# Mutating a nanobody against an eL8/eL30/eS12/Gadd45 domain protein

The target was a ribosomal protein eL8/eL30/eS12/Gadd45 domain-containing protein.

Target sequence: MSDLNKLIKAKVKEGKVIMGYGEVLKLLKTQKLKKVVYANNLPADKIKMIEHNSKISKTDIEEYQGNGMDLGLVCGKPFSVGVIAIKGSEK

Starting nanobody, numbered sequentially along the chain: QVQLQESGGGLVQAGGSLTLSCAVSGLISSIDALGWFRQAPGKEREFVAAISLSIGEAYYTDSVKGRFTISRDNAKNTVFLQMNSLKPEDTAVYYCAALRELPGDTDYGRRERFYWGQGTQVTVSS

Computed backbone of the complex, before any changes:
Amino acid sequence: MSDLNKLIKAKVKEGKVIMGYGEVLKLLKTQKLKKVVYANNLPADKIKMIEHNSKISKTDIEEYQGNGMDLGLVCGKPFSVGVIAIKGSEK
Amino acid sequence: QVQLQESGGGLVQAGGSLTLSCAVSGLISSIDALGWFRQAPGKEREFVAAISLSIGEAYYTDSVKGRFTISRDNAKNTVFLQMNSLKPEDTAVYYCAALRELPGDTDYGRRERFYWGQGTQVTVSS
Repeated sequence: MSDLNKLIKAKVKEGKVIMGYGEVLKLLKTQKLKKVVYANNLPADKIKMIEHNSKISKTDIEEYQGNGMDLGLVCGKPFSVGVIAIKGSEK
Repeated sequence: QVQLQESGGGLVQAGGSLTLSCAVSGLISSIDALGWFRQAPGKEREFVAAISLSIGEAYYTDSVKGRFTISRDNAKNTVFLQMNSLKPEDTAVYYCAALRELPGDTDYGRRERFYWGQGTQVTVSS
């Protein structure tokens, strides 16, 4: 939890965080990302879609231990965020 | 359905301290986070700090990190903002806010609603 929060906060400062289900899904269909993180209250059909595309692109995926408001707050946003992607070197 | 009342604002010299309080009443069980925003003259309202009611984590905008501390009284539904090492740049109207997720999805996440207090003026003189 705290390690994930530190990673997210650092990547937000670097401008390497993409927020939103639709935008993250679009990126997953075209590339490998460093990590995808989703709120624990993301609807199941959206979780399945993100998991499927993360598996295909070989992208790490993790459930955030908090709801959409919590994930938004860790990103420094005072609104609900269901899914984020962390960009980085694809190695 | 949620009411927010701020207090504790005032005039303070640079380097000084203030504690803001916000009394929260109404349907608090539906609120996901409590926090503080501020608005300087001619600027947009900006996020300052928030605390999650579900997981208890506090979050701060970078410009106040290490100087401001958000806390709450679990028994009284009161949130506080301890402001230390105040700078003239901290001069603003400070708003207490309650943040609630609503049913319904957006591209970002769930729908949300904000409830705002009336604001309290903080003025930091040089």

All structures and binding outcomes here were computed, with no measured affinities behind them.

## Aspartate 32 to proline and tyrosine 59 to leucine

The binder's Asp32, in CDR1, hydrogen-bonded to target Asn67 and touched Met69. Its Tyr59, in CDR2, lay against target Lys9, Leu73 and Val74 and hydrogen-bonded to Tyr64. Incorporating both mutations boosted predicted affinity, making this variant the template, the best design so far and the basis for further changes.

Pro32 kept only Met69, while Leu59 settled against target Leu73, Gly76, Lys77 and Pro78. Binder Glu57 also gained contacts with target Lys9 and Val74. Neither mutation could be credited alone.

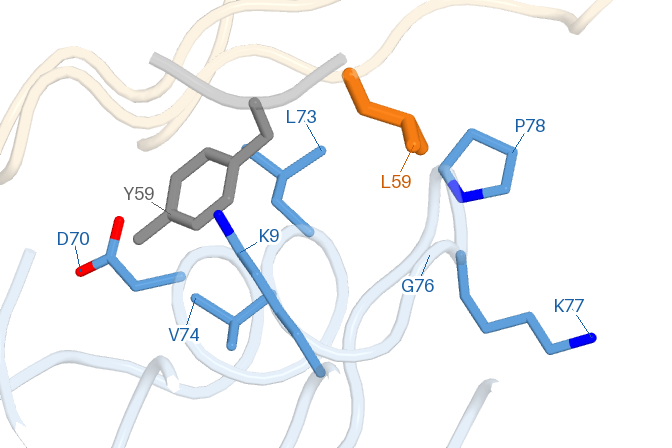
Tyrosine 59 to leucine, with the old side chain gray, the new one orange and target residues, including Lys9, Leu73 and Pro78, blue. Here and below, any dashes link polar atoms that lie close in one sampled model; the text follows the consensus of the predictions, so the two can differ.

## Leucine 59 to tyrosine

The binder was altered by restoring tyrosine where Leu59 met target Leu73 and the Gly76 to Pro78 loop. Its modelled grip loosened, so leucine stayed. Tyrosine touched only Leu73, suggesting that the smaller, branched leucine better fitted this junction of helix and loop.

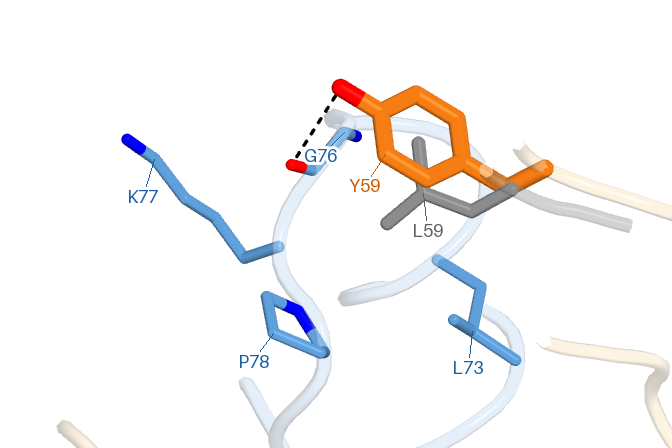
Leucine 59 to tyrosine, beside target Leu73, Gly76, Lys77 and Pro78.

## Tyrosine 108 to tryptophan

Tyr108, in CDR3, rested on target Met19 and Phe79. The tryptophan variant was predicted to bind about as well as the template and was not kept. The larger ring instead met target Asn41, Leu42, Gly68, Val81 and Gly82, perhaps trading one patch for a comparable one.

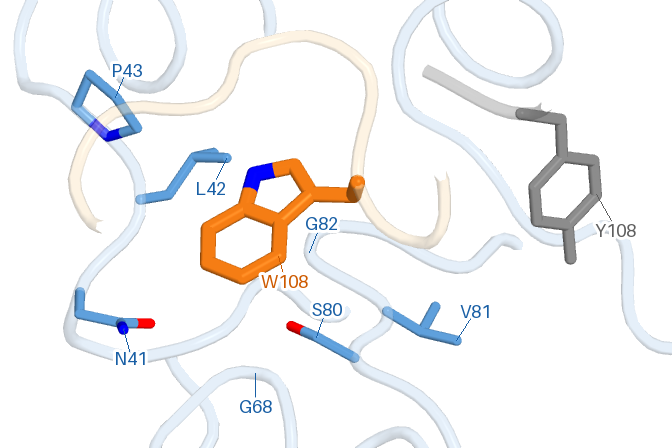
Tyrosine 108 to tryptophan near target Asn41, Leu42 and Val81, with the old binder laid onto the new pose.

## Proline 32 to aspartate and glutamate 101 to leucine

Pro32 touched target Met69, and Glu101, in CDR3, hydrogen-bonded to target Asn41. With both mutations in place, the binder was predicted to underperform the template. Asp32 regained its bond to target Asn67, while Leu101 leaned on Asn67 and lost Asn41. Losing that polar link may have hurt, but the two effects were not separated.

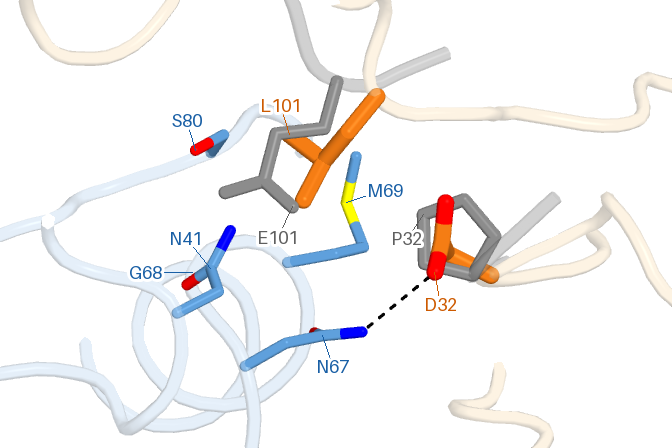
Glutamate 101 to leucine and proline 32 to aspartate, with target Asn41, Asn67 and Met69.

## Serine 54 to isoleucine and tyrosine 108 to phenylalanine

Ser54, in CDR2, hydrogen-bonded to target Asp70, and Tyr108 lay on target Met19 and Phe79. Incorporating the pair sharply reduced predicted affinity. Each mutation removed a hydroxyl, but no reliable model of the complex emerged to show which mattered.

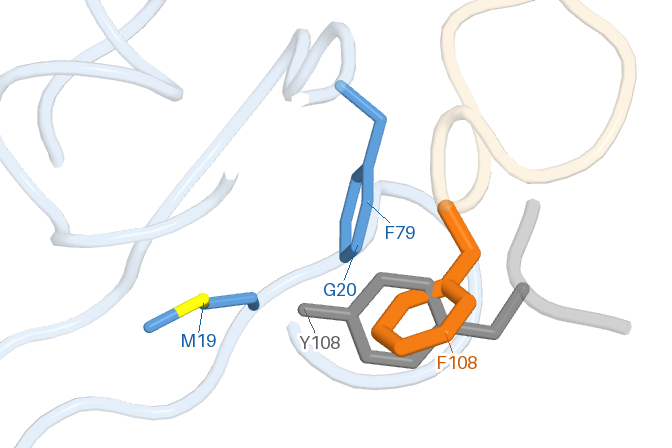
Tyrosine 108 to phenylalanine, with target Met19, Gly20 and Phe79.

## Glutamate 57 to arginine

Arginine replaced CDR2's Glu57, which formed a salt bridge with target Lys9 and touched Val74. The binder's computed grip was thereby greatly loosened. Its placement became uncertain, but reversing the charge probably turned attraction to Lys9 into repulsion.

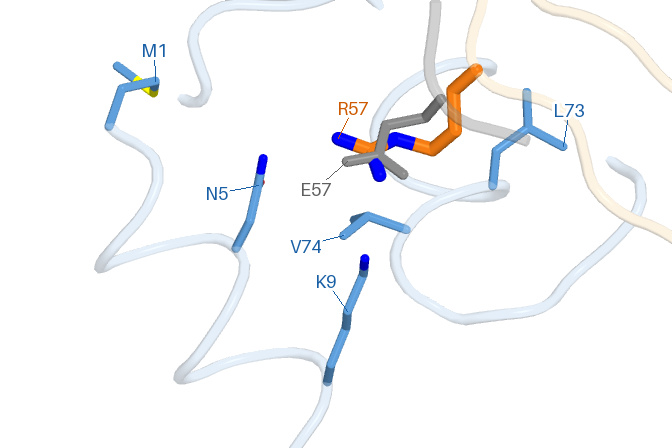
Glutamate 57 to arginine, near target Asn5, Lys9 and Val74.

## Serine 54 to tyrosine

Ser54 offered its hydroxyl to target Asp70. The tyrosine variant was expected to leave the binder about as able to bind, and serine stayed. The ring only grazed Asp70, so the hydrogen bond seemed dispensable, at least with this replacement.

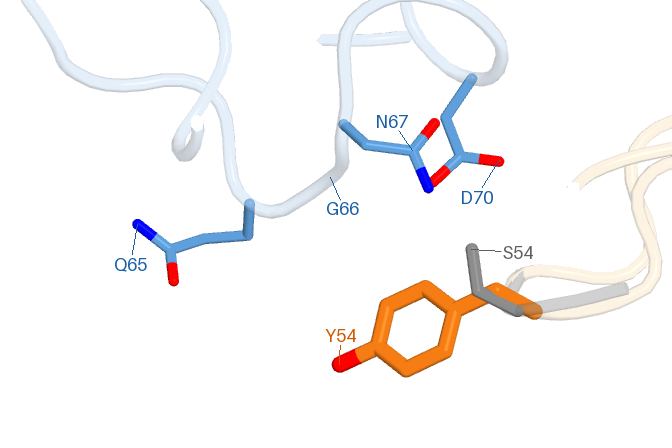
Serine 54 to tyrosine, beside target Gln65, Asn67 and Asp70.

## Serine 54 to arginine

The same serine, bonded to target Asp70, next became arginine. With this mutation in place, the modelled binder fell behind the template. Arg54 formed a salt bridge with Asp70 and hydrogen-bonded to the target's Gln65 backbone. These contacts did not explain the loss, though immobilizing and desolvating a long, charged side chain can cost more than it returns.

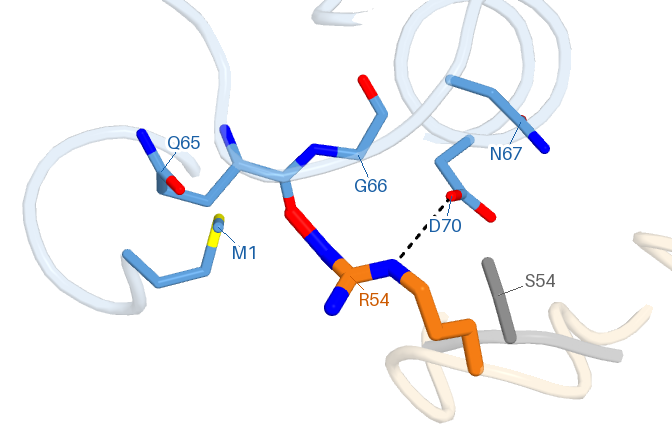
Serine 54 to arginine, with target Gln65 and Asp70.

## Leucine 59 to methionine

Leu59 nestled against target Leu73 and the adjoining loop. Incorporating methionine reduced predicted affinity severely, leaving no dependable binding geometry. Both side chains are hydrophobic, so shape or flexibility may have mattered, but the size of the loss went unexplained.

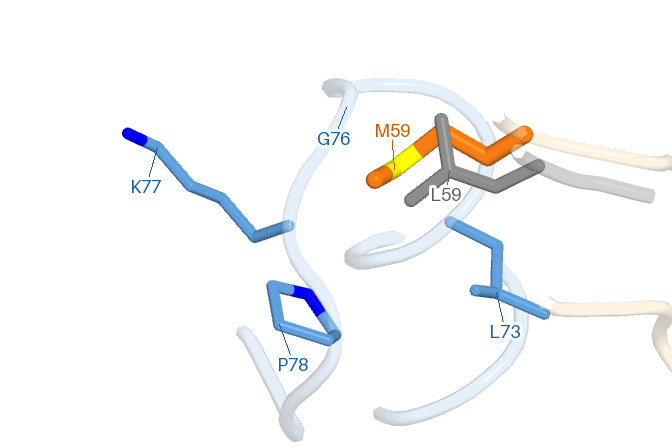
Leucine 59 to methionine, with target Leu73, Gly76, Lys77 and Pro78.

## Glutamate 112 to threonine

Threonine replaced CDR3's Glu112, whose only partner was target Phe79. The predicted grip tightened, and this variant became the template.

Thr112 kept Phe79, added target Met69 and hydrogen-bonded to the Ser80 backbone. Binder Leu99 also gained target Pro78, and binder Glu101 engaged Met69. Threonine's methyl and hydroxyl probably suited this mixture of greasy side chains and exposed backbone better than a carboxylate did.

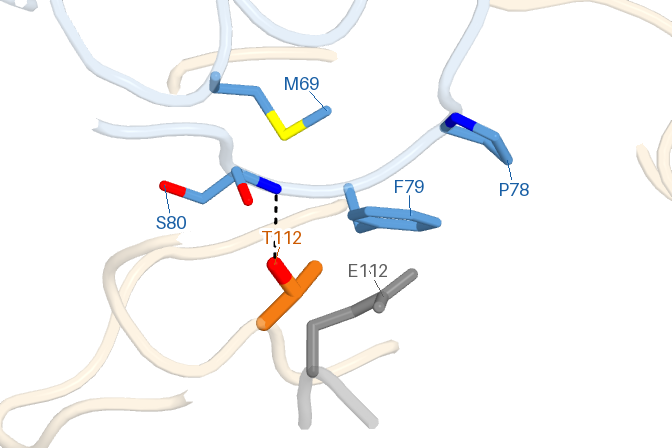
Glutamate 112 to threonine, with target Met69, Phe79 and Ser80.

## Tyrosine 108 to lysine and threonine 112 to phenylalanine

Tyr108 touched target Met19 and Phe79 and shared a backbone hydrogen bond with Gly82, while Thr112 held target Met69, Phe79 and Ser80. The double variant was predicted to be far less able to bind.

Lys108 found no stable partner, and Phe112 kept only Phe79. The salt bridge from binder Asp105 to target Lys46 also disappeared, as did packing by binder Leu99 and Glu101. Either mutation could have unsettled CDR3.

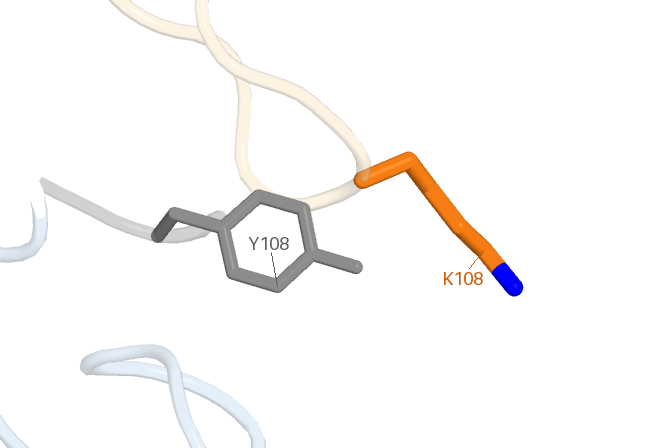
Tyrosine 108 to lysine, with the old binder laid onto the new pose and no target residue near enough to draw.

## Serine 54 to glutamate

Ser54 still hydrogen-bonded to target Asp70. With glutamate in place, the binder fell far below the template in predicted affinity and could not be placed reliably. Repulsion between neighboring carboxylates was a plausible cause.

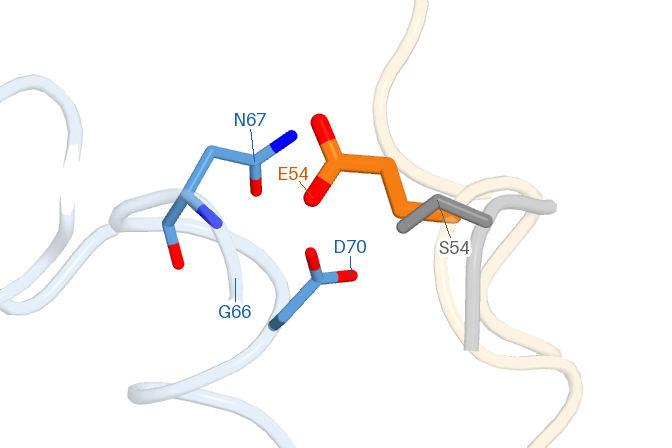
Serine 54 to glutamate near target Asn67 and Asp70, with the variant laid onto the template's pose.

## Tyrosine 108 to phenylalanine

Tyr108 contacted target Met19, Phe79 and the Gly82 backbone. Incorporating phenylalanine alone left predicted affinity essentially unaltered, and tyrosine stayed. Phe108 preserved those contacts and added target Val81, so the hydroxyl seemed unnecessary. That pointed to Ile54 as the liability in the earlier pair, although the template had since changed.

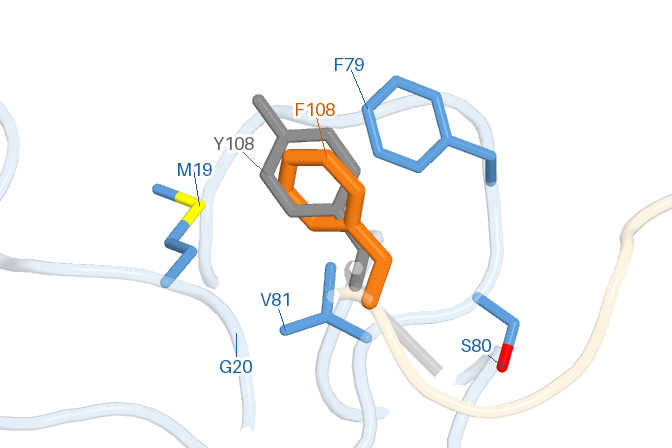
Tyrosine 108 to phenylalanine, beside target Met19, Phe79 and Val81.

## Arginine 110 to tyrosine

Tyrosine replaced CDR3's Arg110, whose backbone hydrogen-bonded to target Ser80. The modelled grip stayed about as it was, and the template stood. Tyr110 lay against target Asn41 and bonded to its backbone, while binder Leu99 lost target Pro78. Gains and losses may have cancelled.

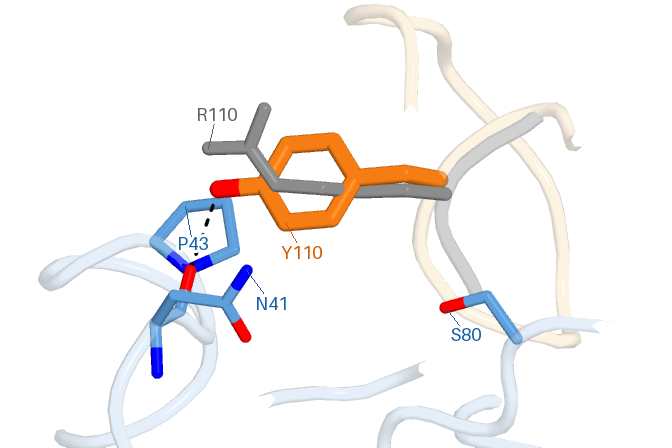
Arginine 110 to tyrosine, with target Asn41, Pro43 and Ser80.

## Leucine 99 to glutamate

Leu99, in CDR3, sat against target Met69 and Pro78. The glutamate variant was predicted to bind much less well. Glu99 kept Met69 and hydrogen-bonded to target Ser80 but lost Pro78, and binder Arg110 lost its own bond to Ser80. One new hydrogen bond probably could not pay for a charge in this nonpolar spot.

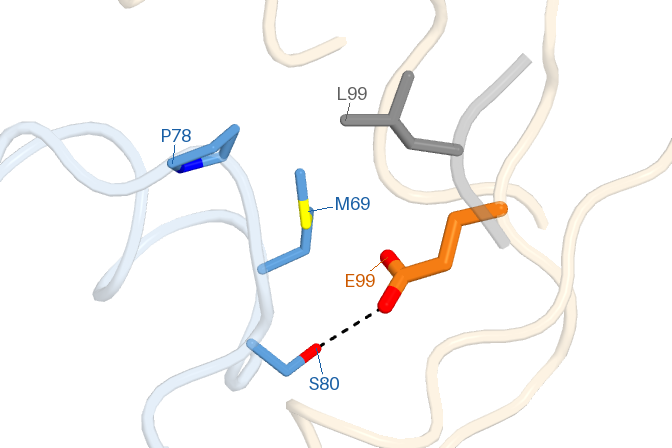
Leucine 99 to glutamate, with target Met69, Pro78 and Ser80.

## Leucine 59 to proline

Leu59 spanned target Leu73, Gly76, Lys77 and Pro78. With proline in place, the modelled binder roughly matched the template, which was retained. Pro59 reached only Leu73 and Gly76, but the binder's framework Phe37 picked up Pro78, possibly compensating.

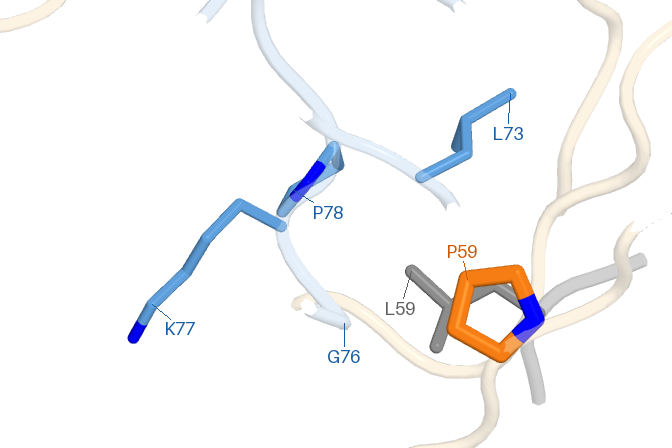
Leucine 59 to proline, beside target Leu73, Gly76, Lys77 and Pro78.

## Leucine 59 to arginine

Leu59 presented an uncharged surface to the same four target residues. Incorporating arginine greatly reduced computed affinity. Arg59 retained Leu73 and Gly76 but brought its positive charge near target Lys9. Since proline had tolerated similarly reduced packing, repulsion seemed the likelier cause.

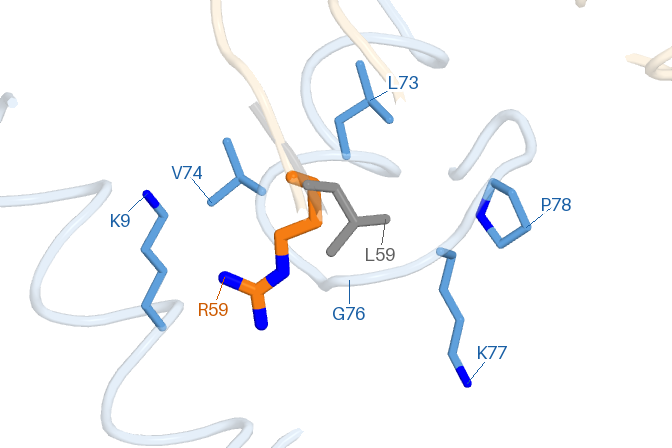
Leucine 59 to arginine, with target Lys9, Leu73 and Gly76.

## Isoleucine 55 to phenylalanine

Phenylalanine replaced CDR2's Ile55, which leaned on target Tyr64 and Asp70. The predicted grip loosened drastically. Phe55 kept only Asp70, binder Glu57 lost its hydrogen bond to target Asn5 and its contact with Val74, and binder Arg110 let go of target Ser80. The bulkier ring may have shifted the binder's seating.

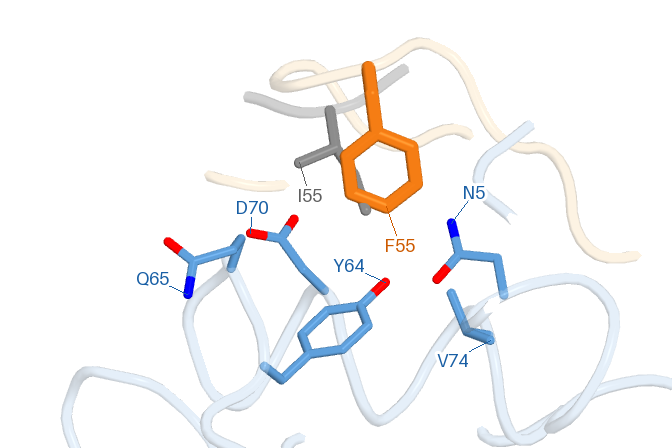
Isoleucine 55 to phenylalanine, with target Asn5, Tyr64, Asp70 and Val74.

## Proline 32 to aspartate

Pro32 touched only target Met69. The aspartate variant was predicted to leave the binder better able to bind, and it became the template. Asp32 kept Met69 and restored the hydrogen bond to target Asn67, the likely source of the gain. In hindsight, Leu59 probably drove the first improvement, and Leu101 probably caused the loss when paired with Asp32.

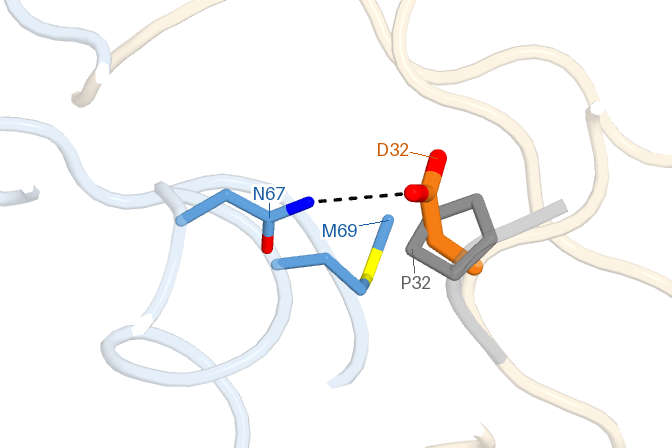
Proline 32 to aspartate, with target Asn67 and Met69.

## The final design and what the predictions favored

The best design carried two net mutations, tyrosine 59 to leucine and glutamate 112 to threonine. It was predicted to bind far better than the starting nanobody, through a confidently modelled interface.

Final sequence: QVQLQESGGGLVQAGGSLTLSCAVSGLISSIDALGWFRQAPGKEREFVAAISLSIGEALYTDSVKGRFTISRDNAKNTVFLQMNSLKPEDTAVYYCAALRELPGDTDYGRRTRFYWGQGTQVTVSS

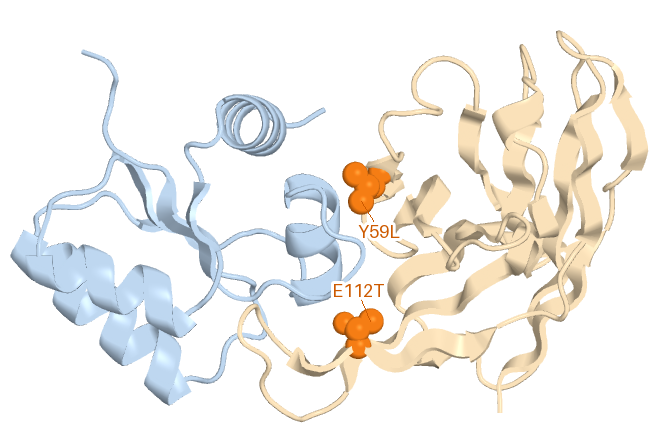
The final complex, with the target pale blue, the binder pale orange and the side chains that differ from the start as orange spheres.

The predictions favored compact packing around the target's Met69 to Val74 helix and the following loop. In the binder, that meant leucine at 59 (proline was tolerated), isoleucine at 55, leucine at 99 and threonine at 112. Position 108 accepted all three aromatic residues tried, and 110 took arginine or tyrosine.

They also favored acidic binder residues with suitable target partners: Asp32 with Asn67, Glu57 with Lys9 and Asn5, and probably Glu101 with Asn41 and Ser80. Binder Asp105 paired with target Lys46, and binder Ser52 with target Asp70, though neither position was mutated. Serine or tyrosine served at 54.

Disfavored in the binder were positive charge at 57 or 59, glutamate at 99, either charge and probably isoleucine at 54, phenylalanine at 55, tyrosine or methionine at 59, and Lys108 combined with Phe112.